An exposed phenylalanine lay at the heart of the modelled binding site on the target, the 1,4-alpha-glucan branching enzyme from Halorubellus, with charged side chains and an N-terminal loop nearby. The binder was a nanobody. All structures and binding effects described here were predicted, and none was measured.

Target sequence: MSRTVLPSGGQGDATTNHEAIRRWAAARDATPARAGPNAEGVLRFTFPDTDRFAAITWSEFFATFERERLAFVYEPTDDASRFYKFVDRDAV

Starting nanobody: QVQLQESGGGLVQAGGSLRLSCAASGNTISDYIIGWYRQAPGKEREFVAAINDDGDTKYADSVKGRFTISRDNAKNTVYLQMNSLKPEDTAVYYCASLFDQYWGQGTQVTVSS

In silico complex, binder last:
């Protein structure tokens, strides 16, 4: 996977660890969501001051995450950053 | 795939303002985290500002309070409003998608004293 220099000056980290993703979300008061109202929607997070996506359970979130073989890319050194992306697991 | 094209660069006197645009084609800009980077002669490219699809922003310390990044999804464009420009802001400015490595070709900003 090609990497871009992050705003904090480091490179992004990728993880498939479910607990790490839950901790990332919890630190930001984020909840699991989908862009769009159906199972075909792309995984997202909803933050307290935004309301753009349909809420889903963590069970639904991780079922999709594993089914689509995703990895979660984030800023490892900035625990307030809301910058993230889901990518193909095989690309990391 | 997305193609990014910068515009709005030019020559401006210190204390002046410019607005740069980063227009996206081939895909919807809201699917990307868009950042501005700059490179002065003899220096490494450095981060300036970034914005995500929720409207969250980040700025380098050197531009905080002077630069504002914004997004207009209807125009598929990200803007960098640069106020109180200094000669030290002279550089080629690039827009890019974070994590994806799509880069524009750059636009020159020159700030004269």
């Amino acid at each position: 996977m090609s990497r871009t220099v992050l705003p904090s000056g480091g490179q992004g980290d990728a993880t498939t660890n479910h607990e790490a993703i839950r901790r990332w979300a919890a630190a930001r008061d984020a909840t699991p969501a989908r862009a769009g109202p159906n199972a075909e929607g792309v995984l997202r997070f909803t933050f307290p001051d935004t309301d753009r996506f349909a809420a889903i359970t963590w069970s639904e979130f991780f079922a999709t995450f594993e089914r689509e073989r995703l990895a979660f890319v984030y800023e490892p050194t900035d625990d307030a950053s809301r910058f993230y992306k889901f990518v193909d697991r095989d690309a990391v | 795939q997305v193609q990014l094209q910068e515009s709005g660069g030019g020559l401006v006197q210190a204390g002046g303002s410019l607005r740069l645009s980063c227009a996206a084609s081939g895909n919807t800009i809201s699917d990307y985290i868009i950042g501005w980077y700059r490179q002065a002669p003899g220096k490494e490219r450095e981060f300036v500002a970034a914005i995500n699809d929720d409207g969250d922003t980040k700025y380098a310390d050197s531009v905080k309070g002077r630069f504002t990044i914004s997004r207009d999804n209807a125009k598929n464009t990200v803007y960098l409003q640069m106020n109180s420009l200094k000669p030290e802001d002279t550089a080629v400015y690039y827009c890019a998608s974070l994590f994806d490595q799509y880069w524009g070709q750059g636009t020159q900003v020159t700030v004269s004293s």

Numbering runs sequentially along each chain and follows no antibody scheme. The target's phenylalanine, F83, was initially surrounded by binder I33 of CDR1, A50, N52 and K58 of CDR2, and L98 and F99 of CDR3. Salt bridges bordered this cluster, including those from binder K58 to target E75 and D78. Each variant was made from the best design at that point, called the parent.

## D100E in CDR3

Binder D100 formed a salt bridge with target K85. When D100E was introduced, predicted binding improved, and the variant became the parent. Glutamate kept the bridge, while the backbone of binder D31 gained a hydrogen bond to the same lysine and several CDR2 contacts rearranged. The extra methylene may have let the charges pair with less strain.

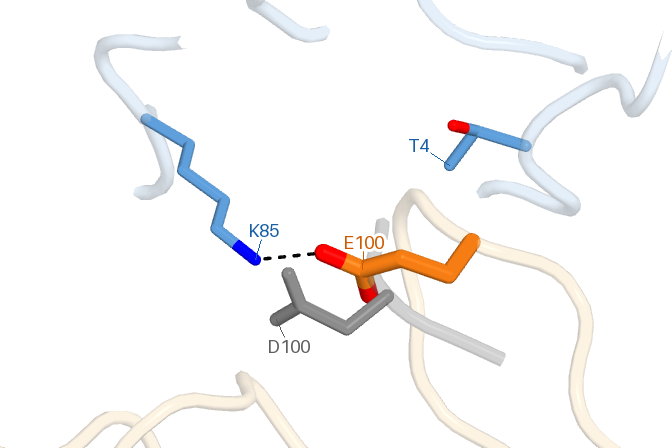
D100E beside target T4 and K85, with the old side chain gray, the new one orange and target residues blue. The close-ups each come from a single predicted structure, whose polar contacts are dashed; the description keeps to bonds found in a majority of the models.

## L98I in CDR3

Binder L98 lay against target L6, P7 and F83. It seemed from the prediction that L98I left affinity lower, so leucine stayed. Isoleucine retained only the F83 contact. Although similarly hydrophobic, it branches closer to the backbone, which probably made it less able to span the space between F83 and the N-terminal loop.

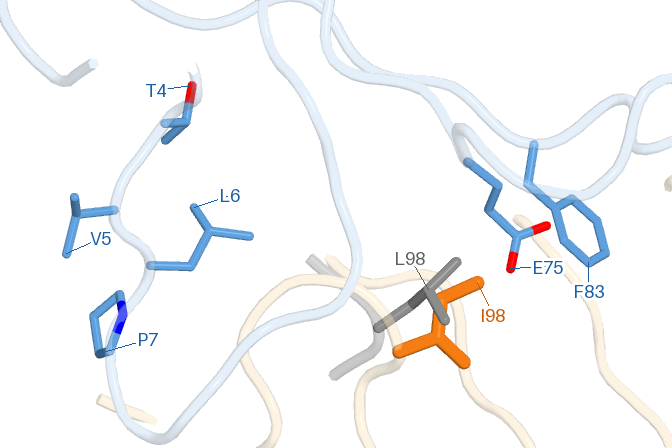
L98I among target L6, P7, E75 and F83.

## T57P in CDR2

Binder T57 only grazed target F83. With T57P, the binder was predicted to bind far less tightly, and the edit was dropped. Proline made no lasting target contact, and over in CDR3, binder F99 and Q101 lost touch with target Y74 and V5, respectively. Proline restricts the backbone and removes an amide hydrogen, so it may have distorted the segment carrying binder K58.

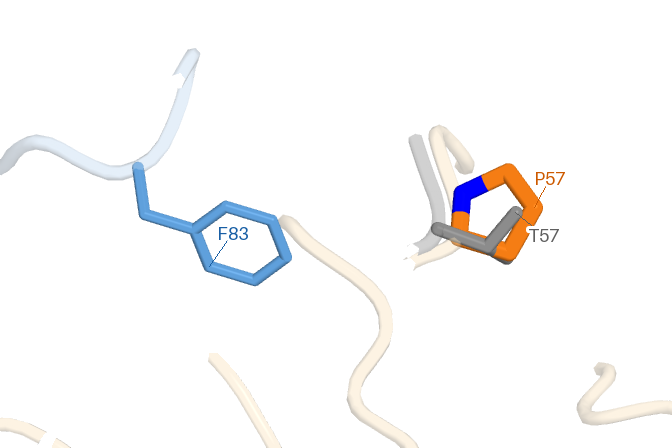
T57P near target F83.

## Y32T in CDR1

Binder Y32 made marginal contact with target K85. For Y32T, the computed call was worse binding, and the parent stood. Threonine brushed K85 just as lightly, but binder D54 lost contacts with target R52 and F53 while others formed along the target's N-terminal loop. These mixed changes did not clearly explain the result.

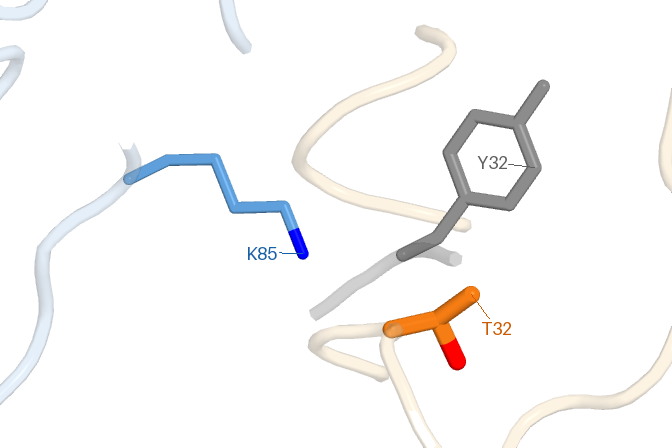
Y32T near target K85.

## D56Y in CDR2

Binder D56 sat at the fringe of target R82 and F83. When D56Y was introduced, modelled binding weakened, and the edit was not kept. Tyrosine rested against both residues, yet the hydrogen bond from binder D31 to target K85 disappeared, along with some CDR3 contacts. Accommodating the bulky ring may have compromised the fit elsewhere.

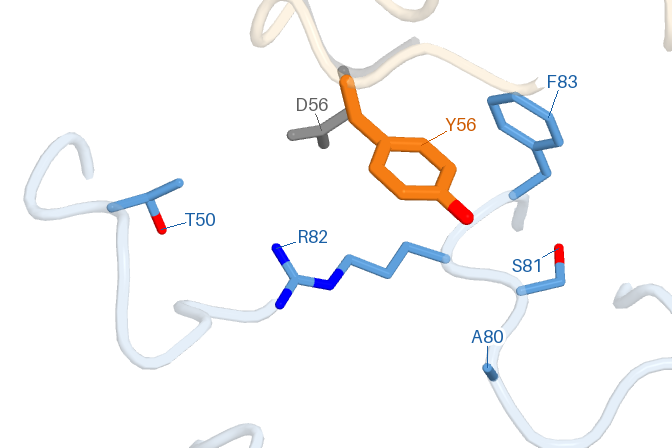
D56Y beside target S81, R82 and F83.

## F99W in CDR3

Binder F99 nestled among target T4, L6, G12, V73, Y74, F83, Y84 and K85. F99W seemed to leave predicted affinity lower, so phenylalanine was retained. Tryptophan held most of these contacts and added a hydrogen bond to the Y84 backbone, but lost G12, and binder D31 no longer bonded to target K85. The larger ring probably fitted this hollow less well, despite the added bond.

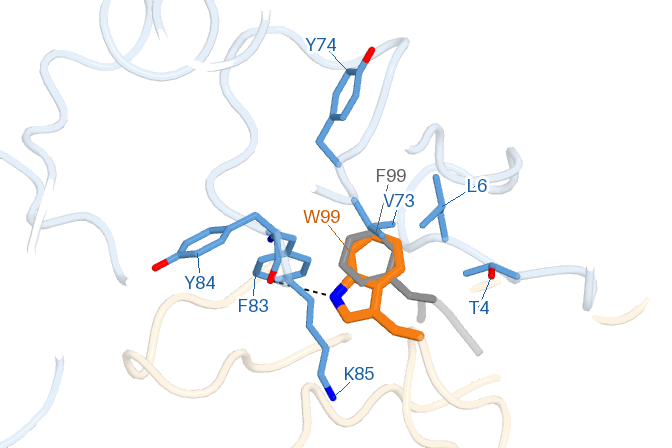
F99W among target V73, Y74, F83, Y84 and K85.

## L98Y in CDR3

The leucine at binder position 98 still touched target L6, P7 and F83. With L98Y, the binder appeared in the model to bind more tightly, and this variant became the parent. The pose shifted: tyrosine lay against target F83 and E75 and hydrogen-bonded to E75, while the backbones of binder Y98 and F99 both bonded to target Q11. A long ring with a polar tip plausibly suited a spot where an aromatic surface adjoined a carboxylate.

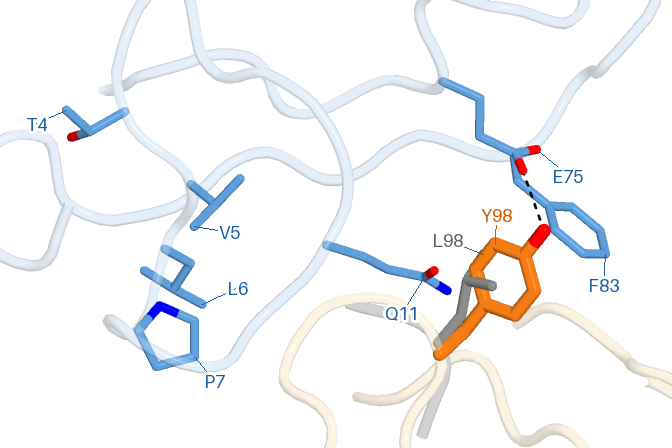
L98Y with target L6, P7, Q11, E75 and F83.

## F99I in CDR3

In the new parent, binder F99 contacted target G12, V73 to E75 and F83 to K85, besides its backbone bond to Q11. The predicted verdict on F99I was far worse binding, and it was discarded. Isoleucine reached only V73 and K85, the pose moved, and the backbone bonds to Q11 were lost. Taken with the tryptophan variant, this suggested a need for a flat ring of phenylalanine's size.

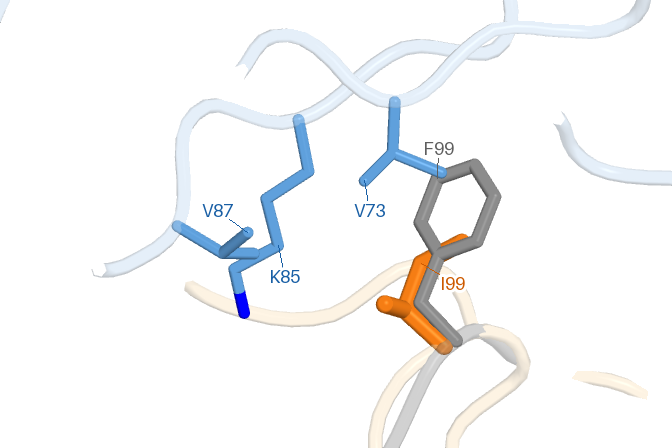
F99I near target V73, K85 and V87, with the old binder laid onto the new pose.

## Q101R in CDR3

Binder Q101 leaned on target G10 and Q11. When Q101R was introduced, predicted binding was essentially unchanged, and the parent stayed. Arginine additionally reached target G9 and hydrogen-bonded to Q11. The cost of ordering a long side chain against a glycine-rich loop may have offset these additions.

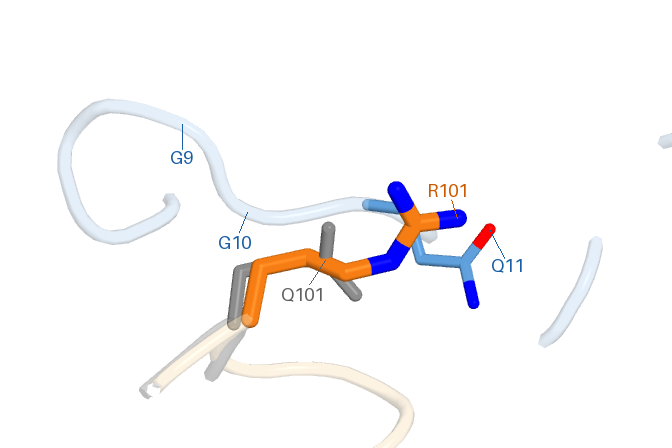
Q101R alongside target G9, G10 and Q11.

## D31N in CDR1

Binder D31 hydrogen-bonded to target K85 through its backbone. D31N seemed to leave computed affinity where it was, and was not carried forward. Asparagine made the same bond, consistent with a main-chain interaction that depended little on side-chain charge.

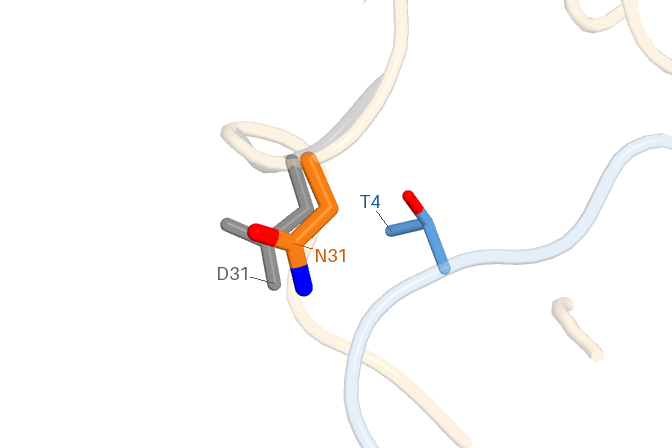
D31N near target T4.

## Y98G in CDR3

Binder Y98 engaged target E75 and F83 with its side chain and Q11 with its backbone. With Y98G, the binder was expected to bind far less tightly, so tyrosine remained. The variant could not be placed reliably on the target, leaving its contacts unknown. Removing the ring presumably emptied the space beside F83 and loosened CDR3.

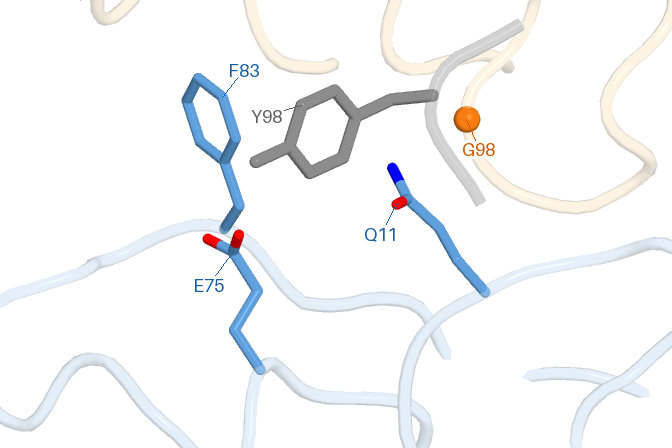
Y98G laid onto the earlier design's pose, with target Q11, E75 and F83.

## Y98H in CDR3

Y98H put a smaller polar ring in place of the binder tyrosine that touched target Q11, E75 and F83. The computed call was much worse binding, and the parent was kept. The nanobody adopted a different pose, with histidine against target Y84 and K85. Aromatic character alone was apparently insufficient, perhaps because histidine was too short to reach E75 while covering F83.

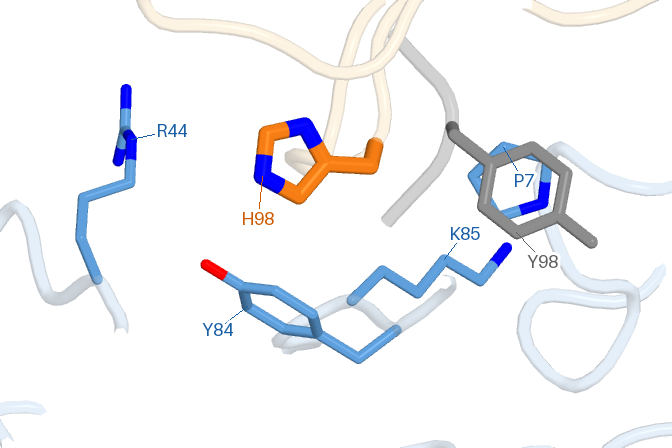
Y98H near target Y84 and K85, with the old binder laid onto the new pose.

## Y98N in CDR3

Y98N exchanged the same binder ring, seated against target E75 and F83, for a short amide. When it was introduced, predicted binding weakened greatly, and the edit was set aside. No dependable arrangement of the complex emerged. Asparagine can donate hydrogen bonds, but it likely lacked both the reach and the nonpolar surface of tyrosine.

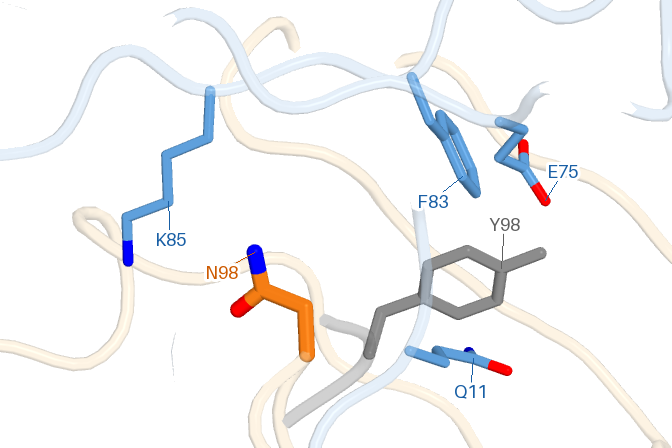
Y98N laid onto the earlier design's pose, with target Q11, E75, F83 and K85.

## D53S in CDR2

Binder D53 had no persistent target contact in this parent. D53S appeared to leave modelled affinity about level, so aspartate stayed. Serine skimmed target R44, and neighbouring binder D54 formed a salt bridge with that arginine. The charge at position 53 seemed dispensable, possibly because another acid lay next door.

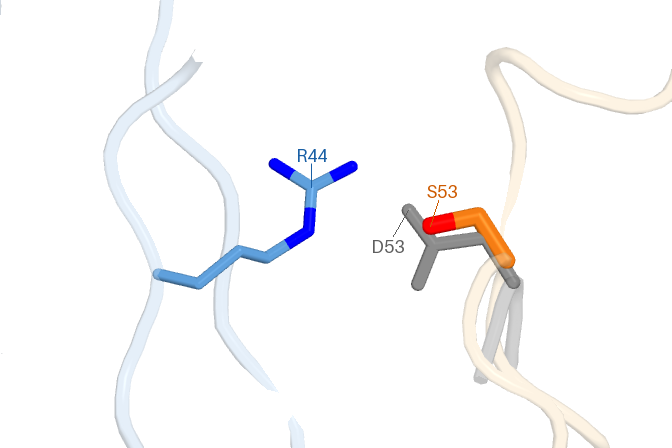
D53S near target R44.

## D56I in CDR2

Binder D56 still made only glancing contact with target R82 and F83. With D56I, the binder was predicted to bind more tightly, and the variant became the parent. Isoleucine settled against target F47, R82 and F83, while binder D54 traded a backbone hydrogen bond to target R52 for a salt bridge with R44. A compact hydrophobic group probably fitted this patch better than aspartate or the bulkier tyrosine, although tyrosine had been tried in an earlier parent.

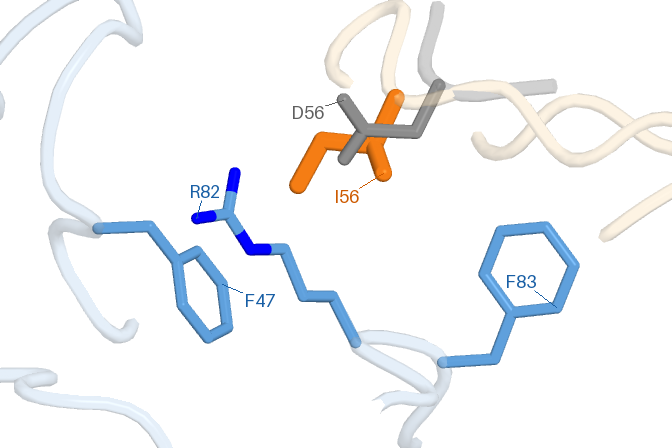
D56I beside target F47, R82 and F83.

## Y98I in CDR3

Binder Y98 had kept its contacts with target Q11, E75 and F83. For Y98I, the prediction was far worse binding, and the edit was rejected. Isoleucine touched only target P7 in a shifted pose, and binder I56 lost contact with target R82. As in the earlier isoleucine variant here, a short branched chain seemed unable to span the site, and it offered E75 no hydrogen bond.

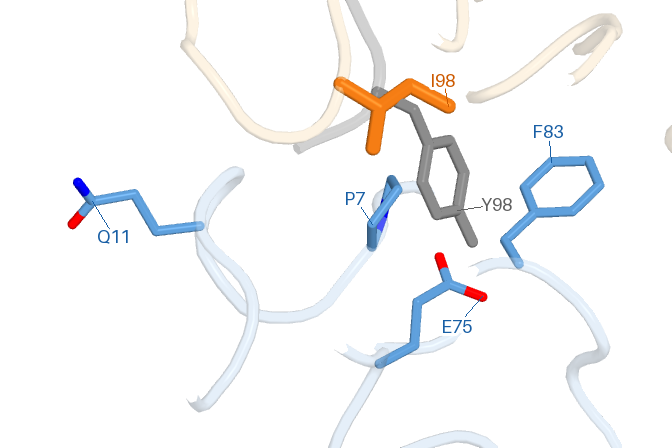
Y98I with target P7, Q11, E75 and F83.

## E100T in CDR3

Binder E100 paired with target K85, hydrogen-bonded to T4 and lay against P7. When E100T was introduced, computed binding fell sharply, so glutamate was retained. Threonine held no stable contact, the pose shifted, and binder Y98 and F99 lost their backbone bonds to target Q11. Given the earlier comparison with aspartate, both charge and length probably helped to anchor CDR3.

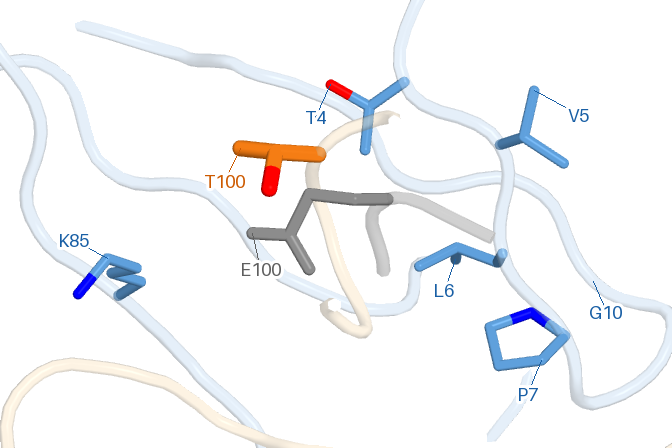
E100T near target T4, P7 and K85.

## N52W in CDR2

Binder N52 formed part of the wall around target F83. N52W seemed to leave predicted affinity far lower, and the parent stood. The modelled complex was too uncertain for contacts to be assigned. Tryptophan may simply have been too large for this closely fitted position.

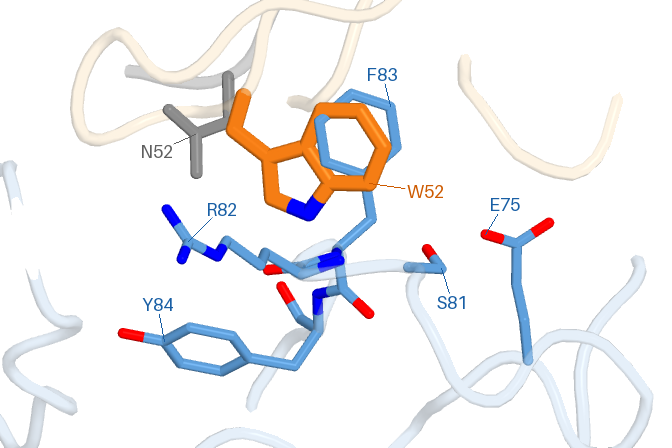
N52W laid onto the earlier design's pose, with target R82, F83 and Y84.

## The resulting design

The best design overall carried D56I, L98Y and D100E, and was predicted to bind far better than the starting nanobody, with a confidently modelled interface.

Final sequence: QVQLQESGGGLVQAGGSLRLSCAASGNTISDYIIGWYRQAPGKEREFVAAINDDGITKYADSVKGRFTISRDNAKNTVYLQMNSLKPEDTAVYYCASYFEQYWGQGTQVTVSS

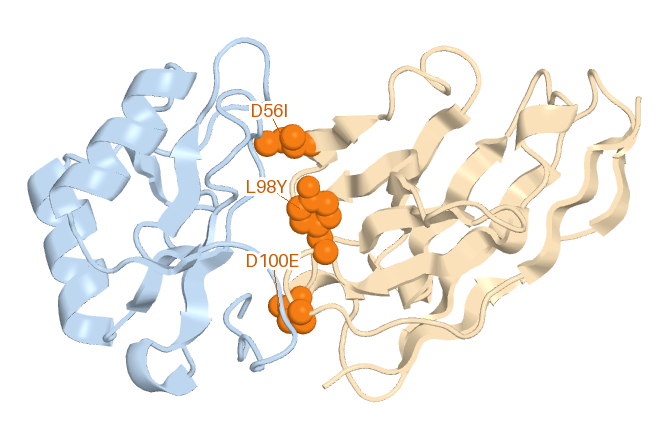
The whole final complex, with the target pale blue, the binder pale orange and side chains that differ from the start as orange spheres.

The predictions favored a binder that enclosed target F83 and held CDR3 against the backbone of target Q11. Binder positions 98 to 100 carried much of this interface. Position 98 called for tyrosine, which covered F83 while bonding to target E75; position 99 for phenylalanine, seated between target V73 and K85; and position 100 for a long acidic side chain directed at K85. In CDR2, position 56 favored a compact hydrophobic residue beside target F47 and F83. Binder I33, A50, N52 and K58 completed the enclosure, with K58 also pairing with target E75 and D78, although of these only N52 was varied.

The predictions disfavored smaller replacements for the binder's CDR3 aromatics, threonine at 32 or 100, larger rings at 52, 56 or 99, and proline at 57. The charge changes tried at 31, 53 and 101 made little difference. Added contacts alone were a poor guide, since what this target appeared to reward was a side chain whose length, shape and polarity suited its site while leaving the neighbouring loops well seated.